Target, Large ribosomal subunit protein bL9 from Bacteria: MKIILTKDVQDLGGKGEIVDVSKGYARNYLLPKKFGVLATDGALAQAEEMRRAAEEAERAAKAAAEQMAQTLVGQRIVVAARSGDEGKLYGSIAPHDIAFAIEKFTGVTVDQKFIRIDTPIRAIGMHEVGIKPHAAVEFRVSLDVIPA
Starting binder, a minibinder of 72 residues: MPPLTEEDREELAELQAAADQMEEAGISDALIGIIEQSREKMRKKDPENFGAFLILAISIMEDFLEKARRAQ

Predicted starting complex, target first:
């Protein structure tokens, strides 16, 4: 009898694990104690379909992020900004400014939520920012901030 | 559609907590969307098995979350 554990059960398995046990053990202990539920074919089939689709989507997302990294790593992205005395910017460079410049210069669309600015960019010159499009993919690009 | 049991409500809350953690870990919106679509499909087409599906779905999400945390 296949049971999905709803709690960790010592010497049997962890929560969410499917175990194959005797009918007596399931009916007299696991099910009455609410330590598990019956693993039905309908639930198993839908969960397997979901798992397969999720794995495929995650692989595709990681591959897209890796392609983005290959295209953008080492690129110098030019950002024009208004400056005042001594090359000081009137404000700081925002993630949306960087995303716009990347798309303009490279044709790559980068969601600004992926952009990591460690130190506010408030001057003309060369800066670095991080881009993290995926949990496993992080890289840096150079910004060349020039007078507008 | 049958009303949700208290156990189903508890498992849905746990599934949502796992989805929030996946988003924080940088797991893609496409994956989270697939989980939401599968949940909706199961509730409509096979409500008797919905509770069992939720437990399995949470386990699957925790596997993705563990892998994402190890990659960081």
């Amino acid at each position: 009898m296949k049971i999905i554990l709803t709690k960790d059960v010592q010497d049997l398995g962890g929560k969410g694990e499917i175990v194959d046990v005797s009918k007596g053990y399931a009916r007299n202990y696991l099910l009455p104690k609410k330590f598990g539920v019956l693993a039905t074919d309908g639930a198993l089939a839908q969960a397997e379909e979901m798992r397969r689709a999720a794995e495929e989507a995650e692989r595709a997302a990681k591959a897209a992020a890796e392609q983005m990294a290959q295209t953008l790593v080492g690129q110098r992205i030019v950002v024009a900004a208004r400056s005042g005395d001594e090359g000081k910017l009137y404000g700081s460079i925002a993630p949306h400014d960087i995303a716009f410049a990347i798309e303009k210069f490279t044709g790559v669309t980068v969601d600004q939520k992926f952009i990591r600015i460690d130190t506010p960019i408030r001057a003309i010159g060369m800066h670095e920012v991080g881009i993290k499009p995926h949990a496993a993919v992080e890289f840096r690009v150079s910004l060349d901030v020039i007078p507008a | 559609m049958p009303p949700l049991t208290e156990e189903d409500r508890e498992e849905l809350a746990e599934l949502q907590a796992a989805a929030d953690q996946m988003e924080e870990a940088g797991i893609s919106d496409a994956l989270i969307g697939i989980i939401e679509q599968s949940r909706e499909k199961m509730r409509k087409k096979d409500p008797e098995n919905f509770g069992a599906f939720l437990i399995l779905a949470i386990s699957i999400m925790e596997d993705f979350l563990e892998k994402a945390r190890r990659a960081q």

Where do these two chains meet? The target offers a long helix, and its residues A43 to E58 form the center of the site. Beside it lie the strand residues I4, I18 and V37, the loop residue T40, and three lysines, K15, K34 and K113. The binder is a bundle of three helices. Its helix 3 lays F53, L56, I60 and F64 along the target's helix, while helix 2 adds L31, I34 and I35. Around this greasy center, binder E7, E14 and D29 pair with target K34, K15 and K113. Every structure and binding effect below is a computed estimate, and only experiments could confirm it. Each variant carries one change to the best design so far, which we call the reference.

Problem: Position 27 sits in the binder's loop between helices 1 and 2. Sort I27L into one of three bins: stronger binder, weaker binder, or no change.

Solution: Stronger binder, by prediction. I27 only grazes target E58, whereas L27 rests firmly against it. Next door, S28 gains hydrogen bonds to E58 through both backbone and side chain, though L31 lets go of A54. Leucine's different branching probably suits this spot better. The reference now carries L27.

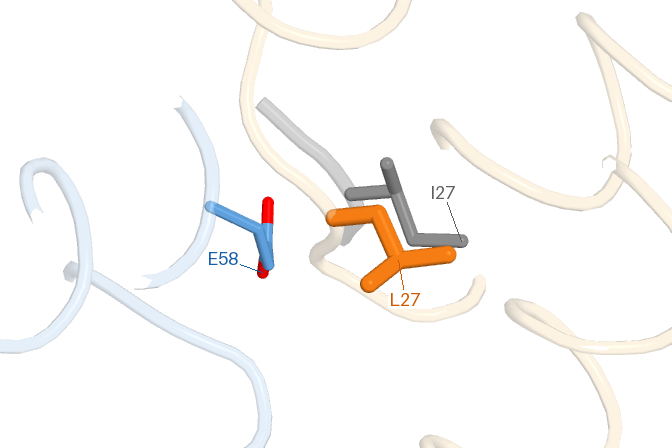
I27L, with the old side chain in gray, the new one in orange and target residue E58 in blue. The close-ups each come from a single predicted structure, whose polar contacts are dashed; the description keeps to bonds found in a majority of the models.

Problem: F53 lies in the middle of binder helix 3. Which direction does predicted binding move with F53L?

Solution: Downward. F53 touches target Q46, A47 and M50; L53 keeps the first two and loses M50. Nearby, L56 also gives up A43 and L44. Leucine is smaller than phenylalanine and likely fills this patch less well. The reference keeps F53.

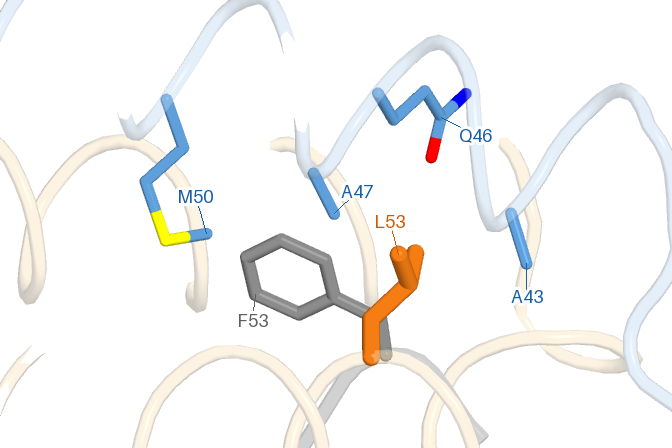
F53L beside target residues A43, Q46, A47 and M50.

Problem: K41 is on binder helix 2. How should the K41R variant be ranked against the reference in predicted binding?

Solution: About level with the reference. K41 forms a salt bridge with target E49, while R41, though still positive, makes only slight contact with Q46. The model seems to set little store by this charge pair. K41 stays.

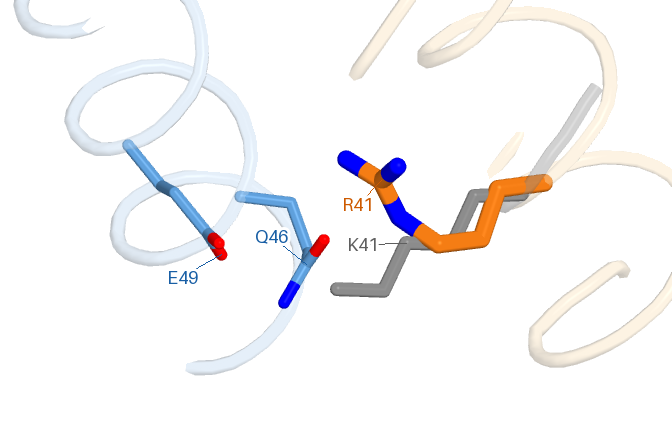
K41R beside target residues Q46 and E49.

Problem: S28 follows L27 in the loop. Sort S28K into one of three bins: stronger binder, weaker binder, or no change.

Solution: Weaker binder, and by a large predicted margin. S28 holds target E58 with two hydrogen bonds, one from its backbone and one from its side chain. With K28, the model no longer settles on a dependable placement, so there are no new contacts to read. Lysine's opposite charge to E58 does not rescue it; its much greater length may be the trouble. S28 stays.

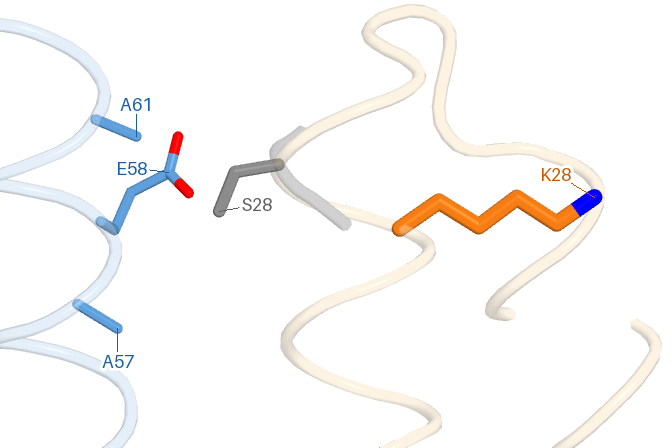
S28K laid onto the reference's pose, beside target residues A57, E58 and A61.

Problem: E11 is on binder helix 1. Which direction does predicted binding move with E11I?

Solution: Nowhere much; it stays about flat. E11 has a salt bridge with target K15, and uncharged I11 has no lasting contact with the target. Losing this bridge appears to cost little, perhaps because it lies at the rim. E11 stays.

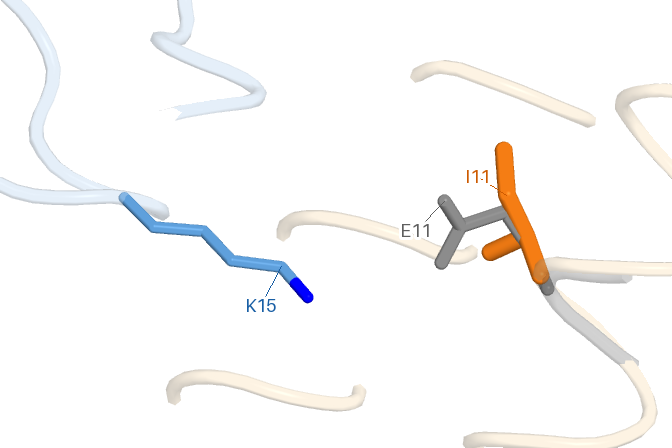
E11I beside target residue K15.

Problem: M42 sits near the end of binder helix 2. How should the M42T variant be ranked against the reference in predicted binding?

Solution: About level with the reference. M42 lies against target A43 and Q46, and the shorter T42 just brushes Q46. Meanwhile binder N49 shifts its packing from T40 to G42. The long side chain of methionine seems dispensable here. M42 stays.

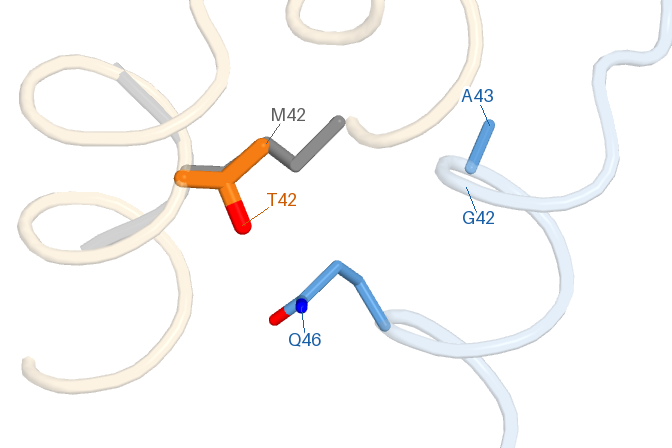
M42T beside target residues G42, A43 and Q46.

Problem: I60 is on binder helix 3, two turns beyond F53. Sort I60R into one of three bins: stronger binder, weaker binder, or no change.

Solution: Weaker binder, with a large predicted loss. I60 nestles against target A47, M50 and R51. Once R60 replaces it, the predicted complex has no reliable arrangement. A charged side chain is a poor match for greasy A47 and M50, and it would probably repel R51. I60 stays.

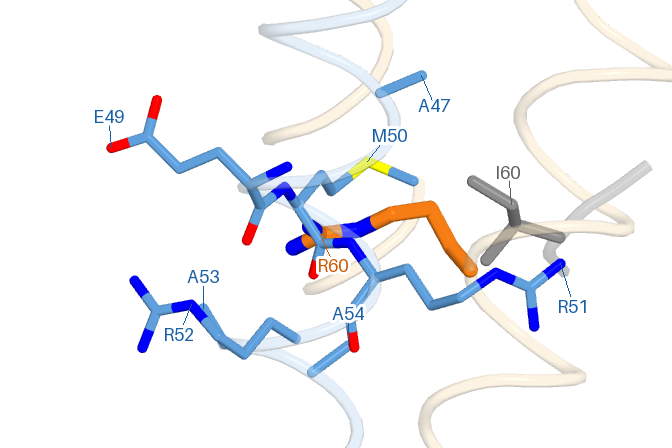
I60R laid onto the reference's pose, beside target residues A47, E49, M50, R51, R52, A53 and A54.

Problem: Return to position 53, now with a branched side chain. Which direction does predicted binding move with F53I?

Solution: Downward. F53 covers target Q46, A47 and M50; I53 reaches A43 and Q46 instead. Binder I35 gains A54, but L56 loses A43 and L44, just as it does with F53L. Both smaller, non-aromatic replacements do worse, which suggests that phenylalanine's bulk matters here. F53 stays.

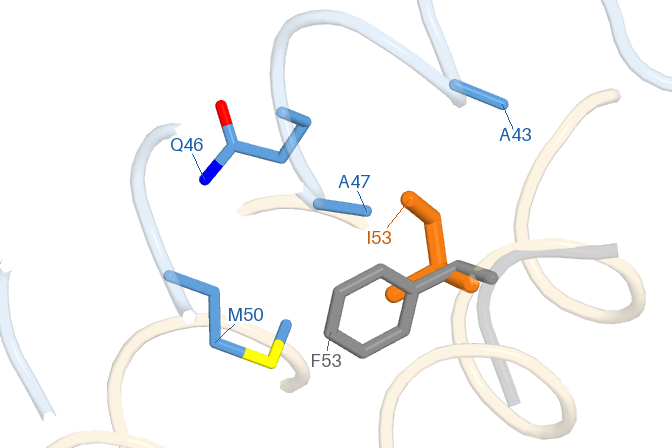
F53I beside target residues A43, Q46, A47 and M50.

Problem: I55 is on binder helix 3, facing the target's strands. How should the I55L variant be ranked against the reference in predicted binding?

Solution: About level with the reference. I55 rests on target I4, and L55 touches both I4 and V37. Away from the change, E11 loses its salt bridge with K15. One greasy side chain replaces another of equal size, so a flat result is unsurprising. I55 stays.

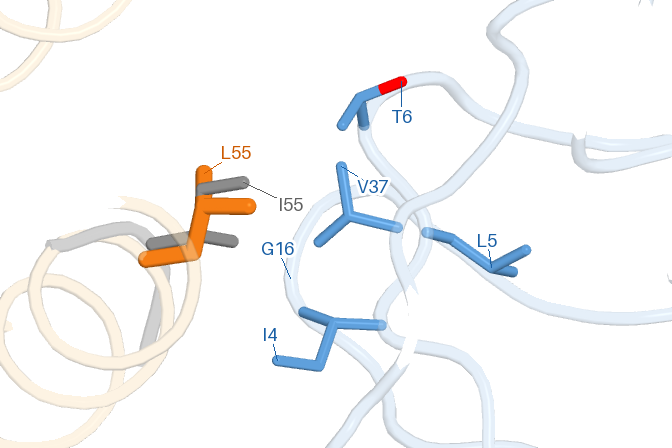
I55L beside target residues I4, L5, T6, G16 and V37.

Problem: Position 42 comes up again, this time with valine. Sort M42V into one of three bins: stronger binder, weaker binder, or no change.

Solution: No real change, the model predicts. M42 meets target A43 and Q46; V42 keeps Q46 alone. As with M42T, N49 moves from T40 to G42. Polar or greasy, a shorter side chain seems to be tolerated here. M42 stays.

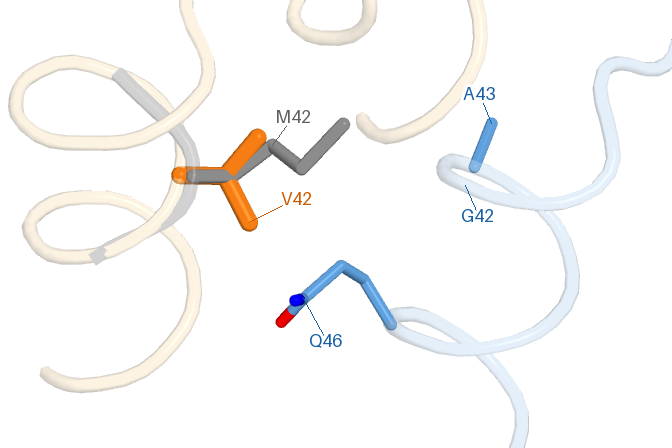
M42V beside target residues G42, A43 and Q46.

Problem: A57 lies within binder helix 3. Which direction does predicted binding move with A57P?

Solution: Downward, and far. A57 sits against target M50, but with P57 the model cannot place the binder dependably. Proline tends to break a helix, and this helix carries much of the interface, so the damage probably spreads beyond one contact. A57 stays.

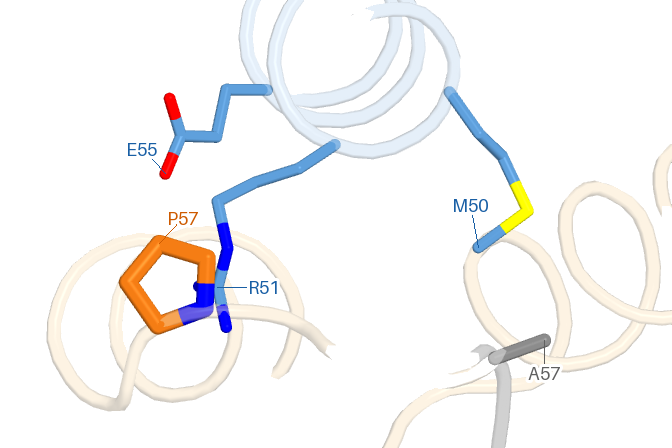
A57P laid onto the reference's pose, beside target residues M50, R51 and E55.

Problem: A52 is next to F53 on helix 3. How should the A52F variant be ranked against the reference in predicted binding?

Solution: Below the reference. A52 lightly touches target I4, V37, L38 and A43. F52 packs against I4, I18, A39, A43 and A47, while E23 gains a salt bridge with K113 and S59 gains contact with G16. That is more contact, yet a weaker prediction, and the contacts don't explain why. A52 stays.

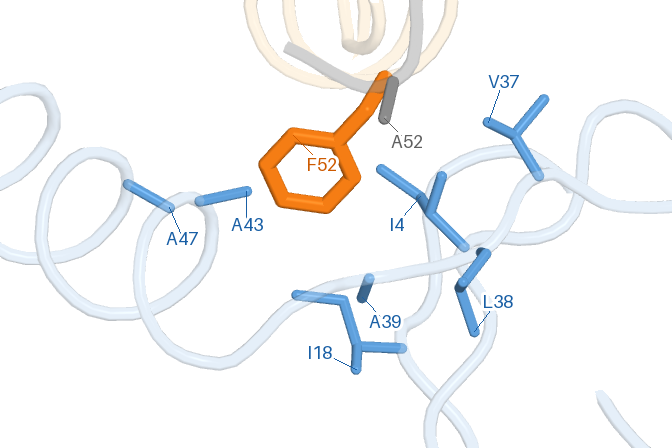
A52F beside target residues I4, I18, V37, L38, A39, A43 and A47.

Problem: E11 returns, this time with its charge reversed. Sort E11K into one of three bins: stronger binder, weaker binder, or no change.

Solution: No real change in predicted binding. E11 pairs with target K15, while K11, which shares K15's charge, finds no stable partner. Since I11 is also neutral, the model seems indifferent to charge here. E11 stays.

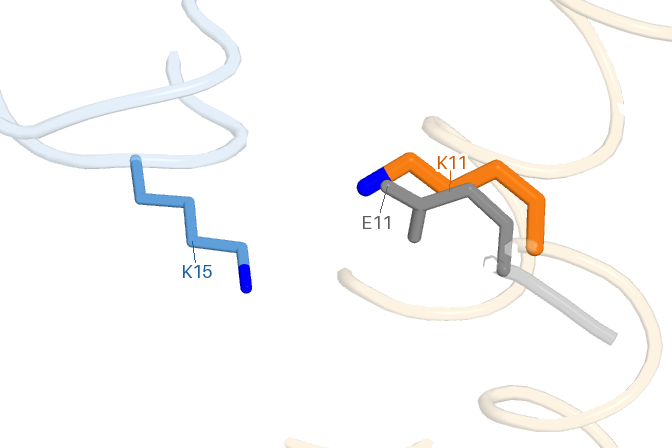
E11K beside target residue K15.

Problem: G26 opens the loop between helices 1 and 2. Which direction does predicted binding move with G26F?

Solution: Downward. G26 shares a backbone-to-backbone hydrogen bond with target A135. F26 loses it, packing instead on F114, R116, K132 and H134, and L31 regains A54. The new contacts evidently don't compensate; the bulky ring may not suit a place where the backbone comes so close. G26 stays.

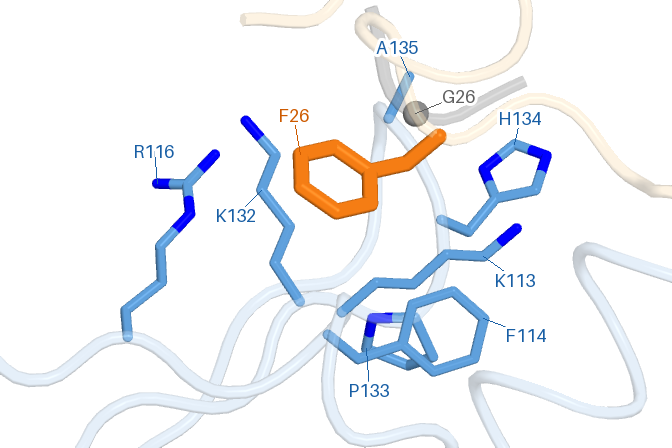
G26F beside target residues K113, F114, R116, K132, P133, H134 and A135.

Problem: L56 is at the center of binder helix 3. How should the L56P variant be ranked against the reference in predicted binding?

Solution: Far below the reference. L56 reaches target I4, I18, A43, L44 and A47, a broad greasy patch. P56 leaves the model without a trustworthy pose. As with A57P, a disrupted helix is the likely cause. L56 stays.

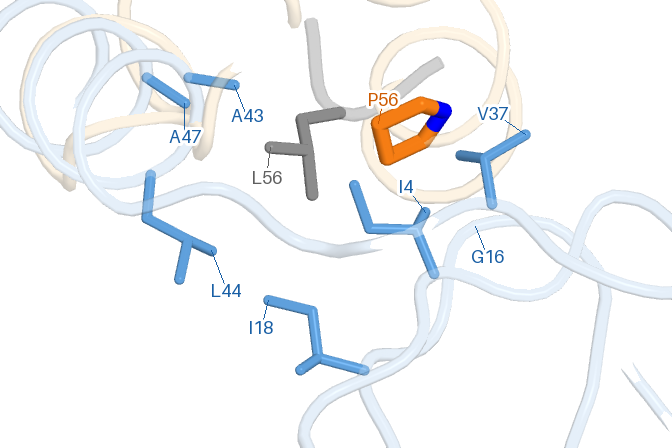
L56P laid onto the reference's pose, beside target residues I4, G16, I18, V37, A43, L44 and A47.

Problem: N49 is near the start of binder helix 3. Sort N49D into one of three bins: stronger binder, weaker binder, or no change.

Solution: Stronger binder, by prediction. N49 hydrogen-bonds to target T40 and packs on T40 and A43; D49 keeps the hydrogen bond and packs on G42. Elsewhere S38 gains a hydrogen bond to Q46, E48 gains T40 and F53 gains A43, while E11 loses K15. The two side chains are nearly the same size, so the added negative charge may help, though the contacts don't settle it. The reference now carries L27 and D49.

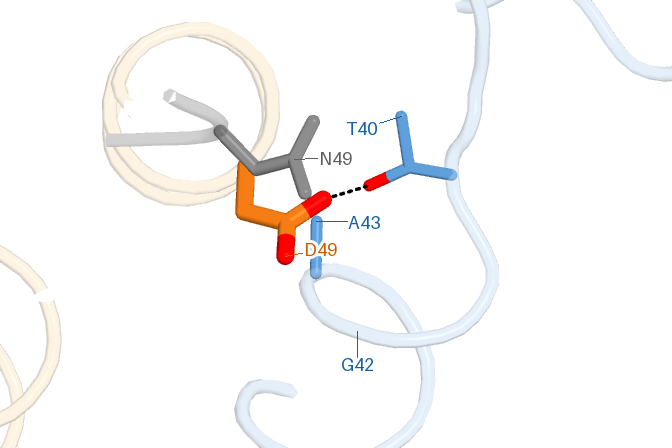
N49D beside target residues T40, G42 and A43.

Problem: R39 is on binder helix 2. Which direction does predicted binding move with R39V?

Solution: Downward, and far. Yet R39 has no lasting contact with the target, and V39 yields no pose worth trusting. The contacts can't explain this loss. R39 stays.

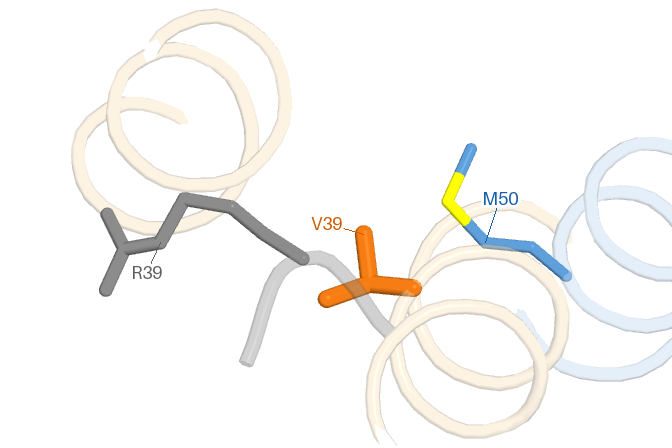
R39V laid onto the reference's pose, beside target residue M50.

Problem: A68 lies toward the end of binder helix 3. How should the A68V variant be ranked against the reference in predicted binding?

Solution: About level with the reference. A68 skims target A135, and the larger V68 packs against it. One more small contact at this edge seems to add little. A68 stays.

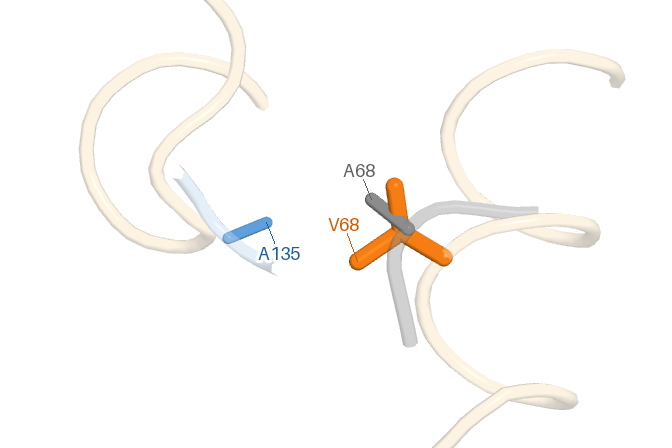
A68V beside target residue A135.

The best design overall therefore carries two changes from the start, I27L and N49D, and is predicted to bind better than the starting design: MPPLTEEDREELAELQAAADQMEEAGLSDALIGIIEQSREKMRKKDPEDFGAFLILAISIMEDFLEKARRAQ

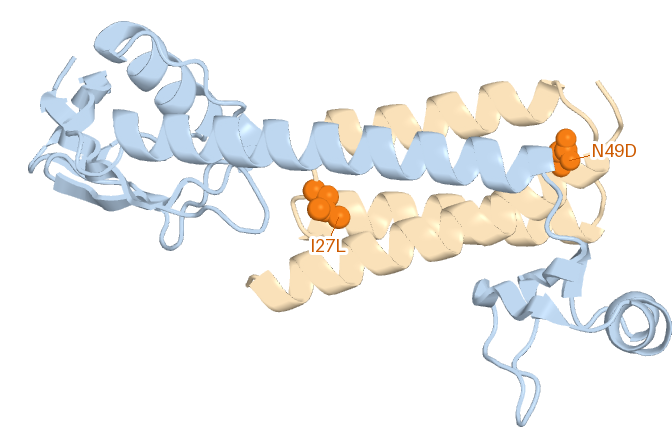
The whole final complex, with the target in pale blue, the binder in pale orange and the side chains of I27L and N49D as orange spheres.

What, then, does this target want from a binder? The predictions favor a greasy, unbroken helix 3 along the target's helix. Position 53 wants phenylalanine rather than leucine or isoleucine, and position 60 wants a greasy side chain, not arginine. L56 and A57 should not become proline, though other replacements there are untested. Position 52 favors small alanine over phenylalanine, even though the larger side chain makes more contacts.

The loop that meets E58 and A135 favors glycine at 26, leucine at 27 and serine at 28; bulky phenylalanine at 26 and long lysine at 28 are best avoided. At 49, aspartate is favored over asparagine beside T40 and G42, for reasons still uncertain. R39 is worth keeping against valine, though its role is unexplained.

Positions 11, 41, 42, 55 and 68 look forgiving of the changes tried. The salt bridges from E11 and K41 seem expendable, while those from E7, E14 and D29 remain untested.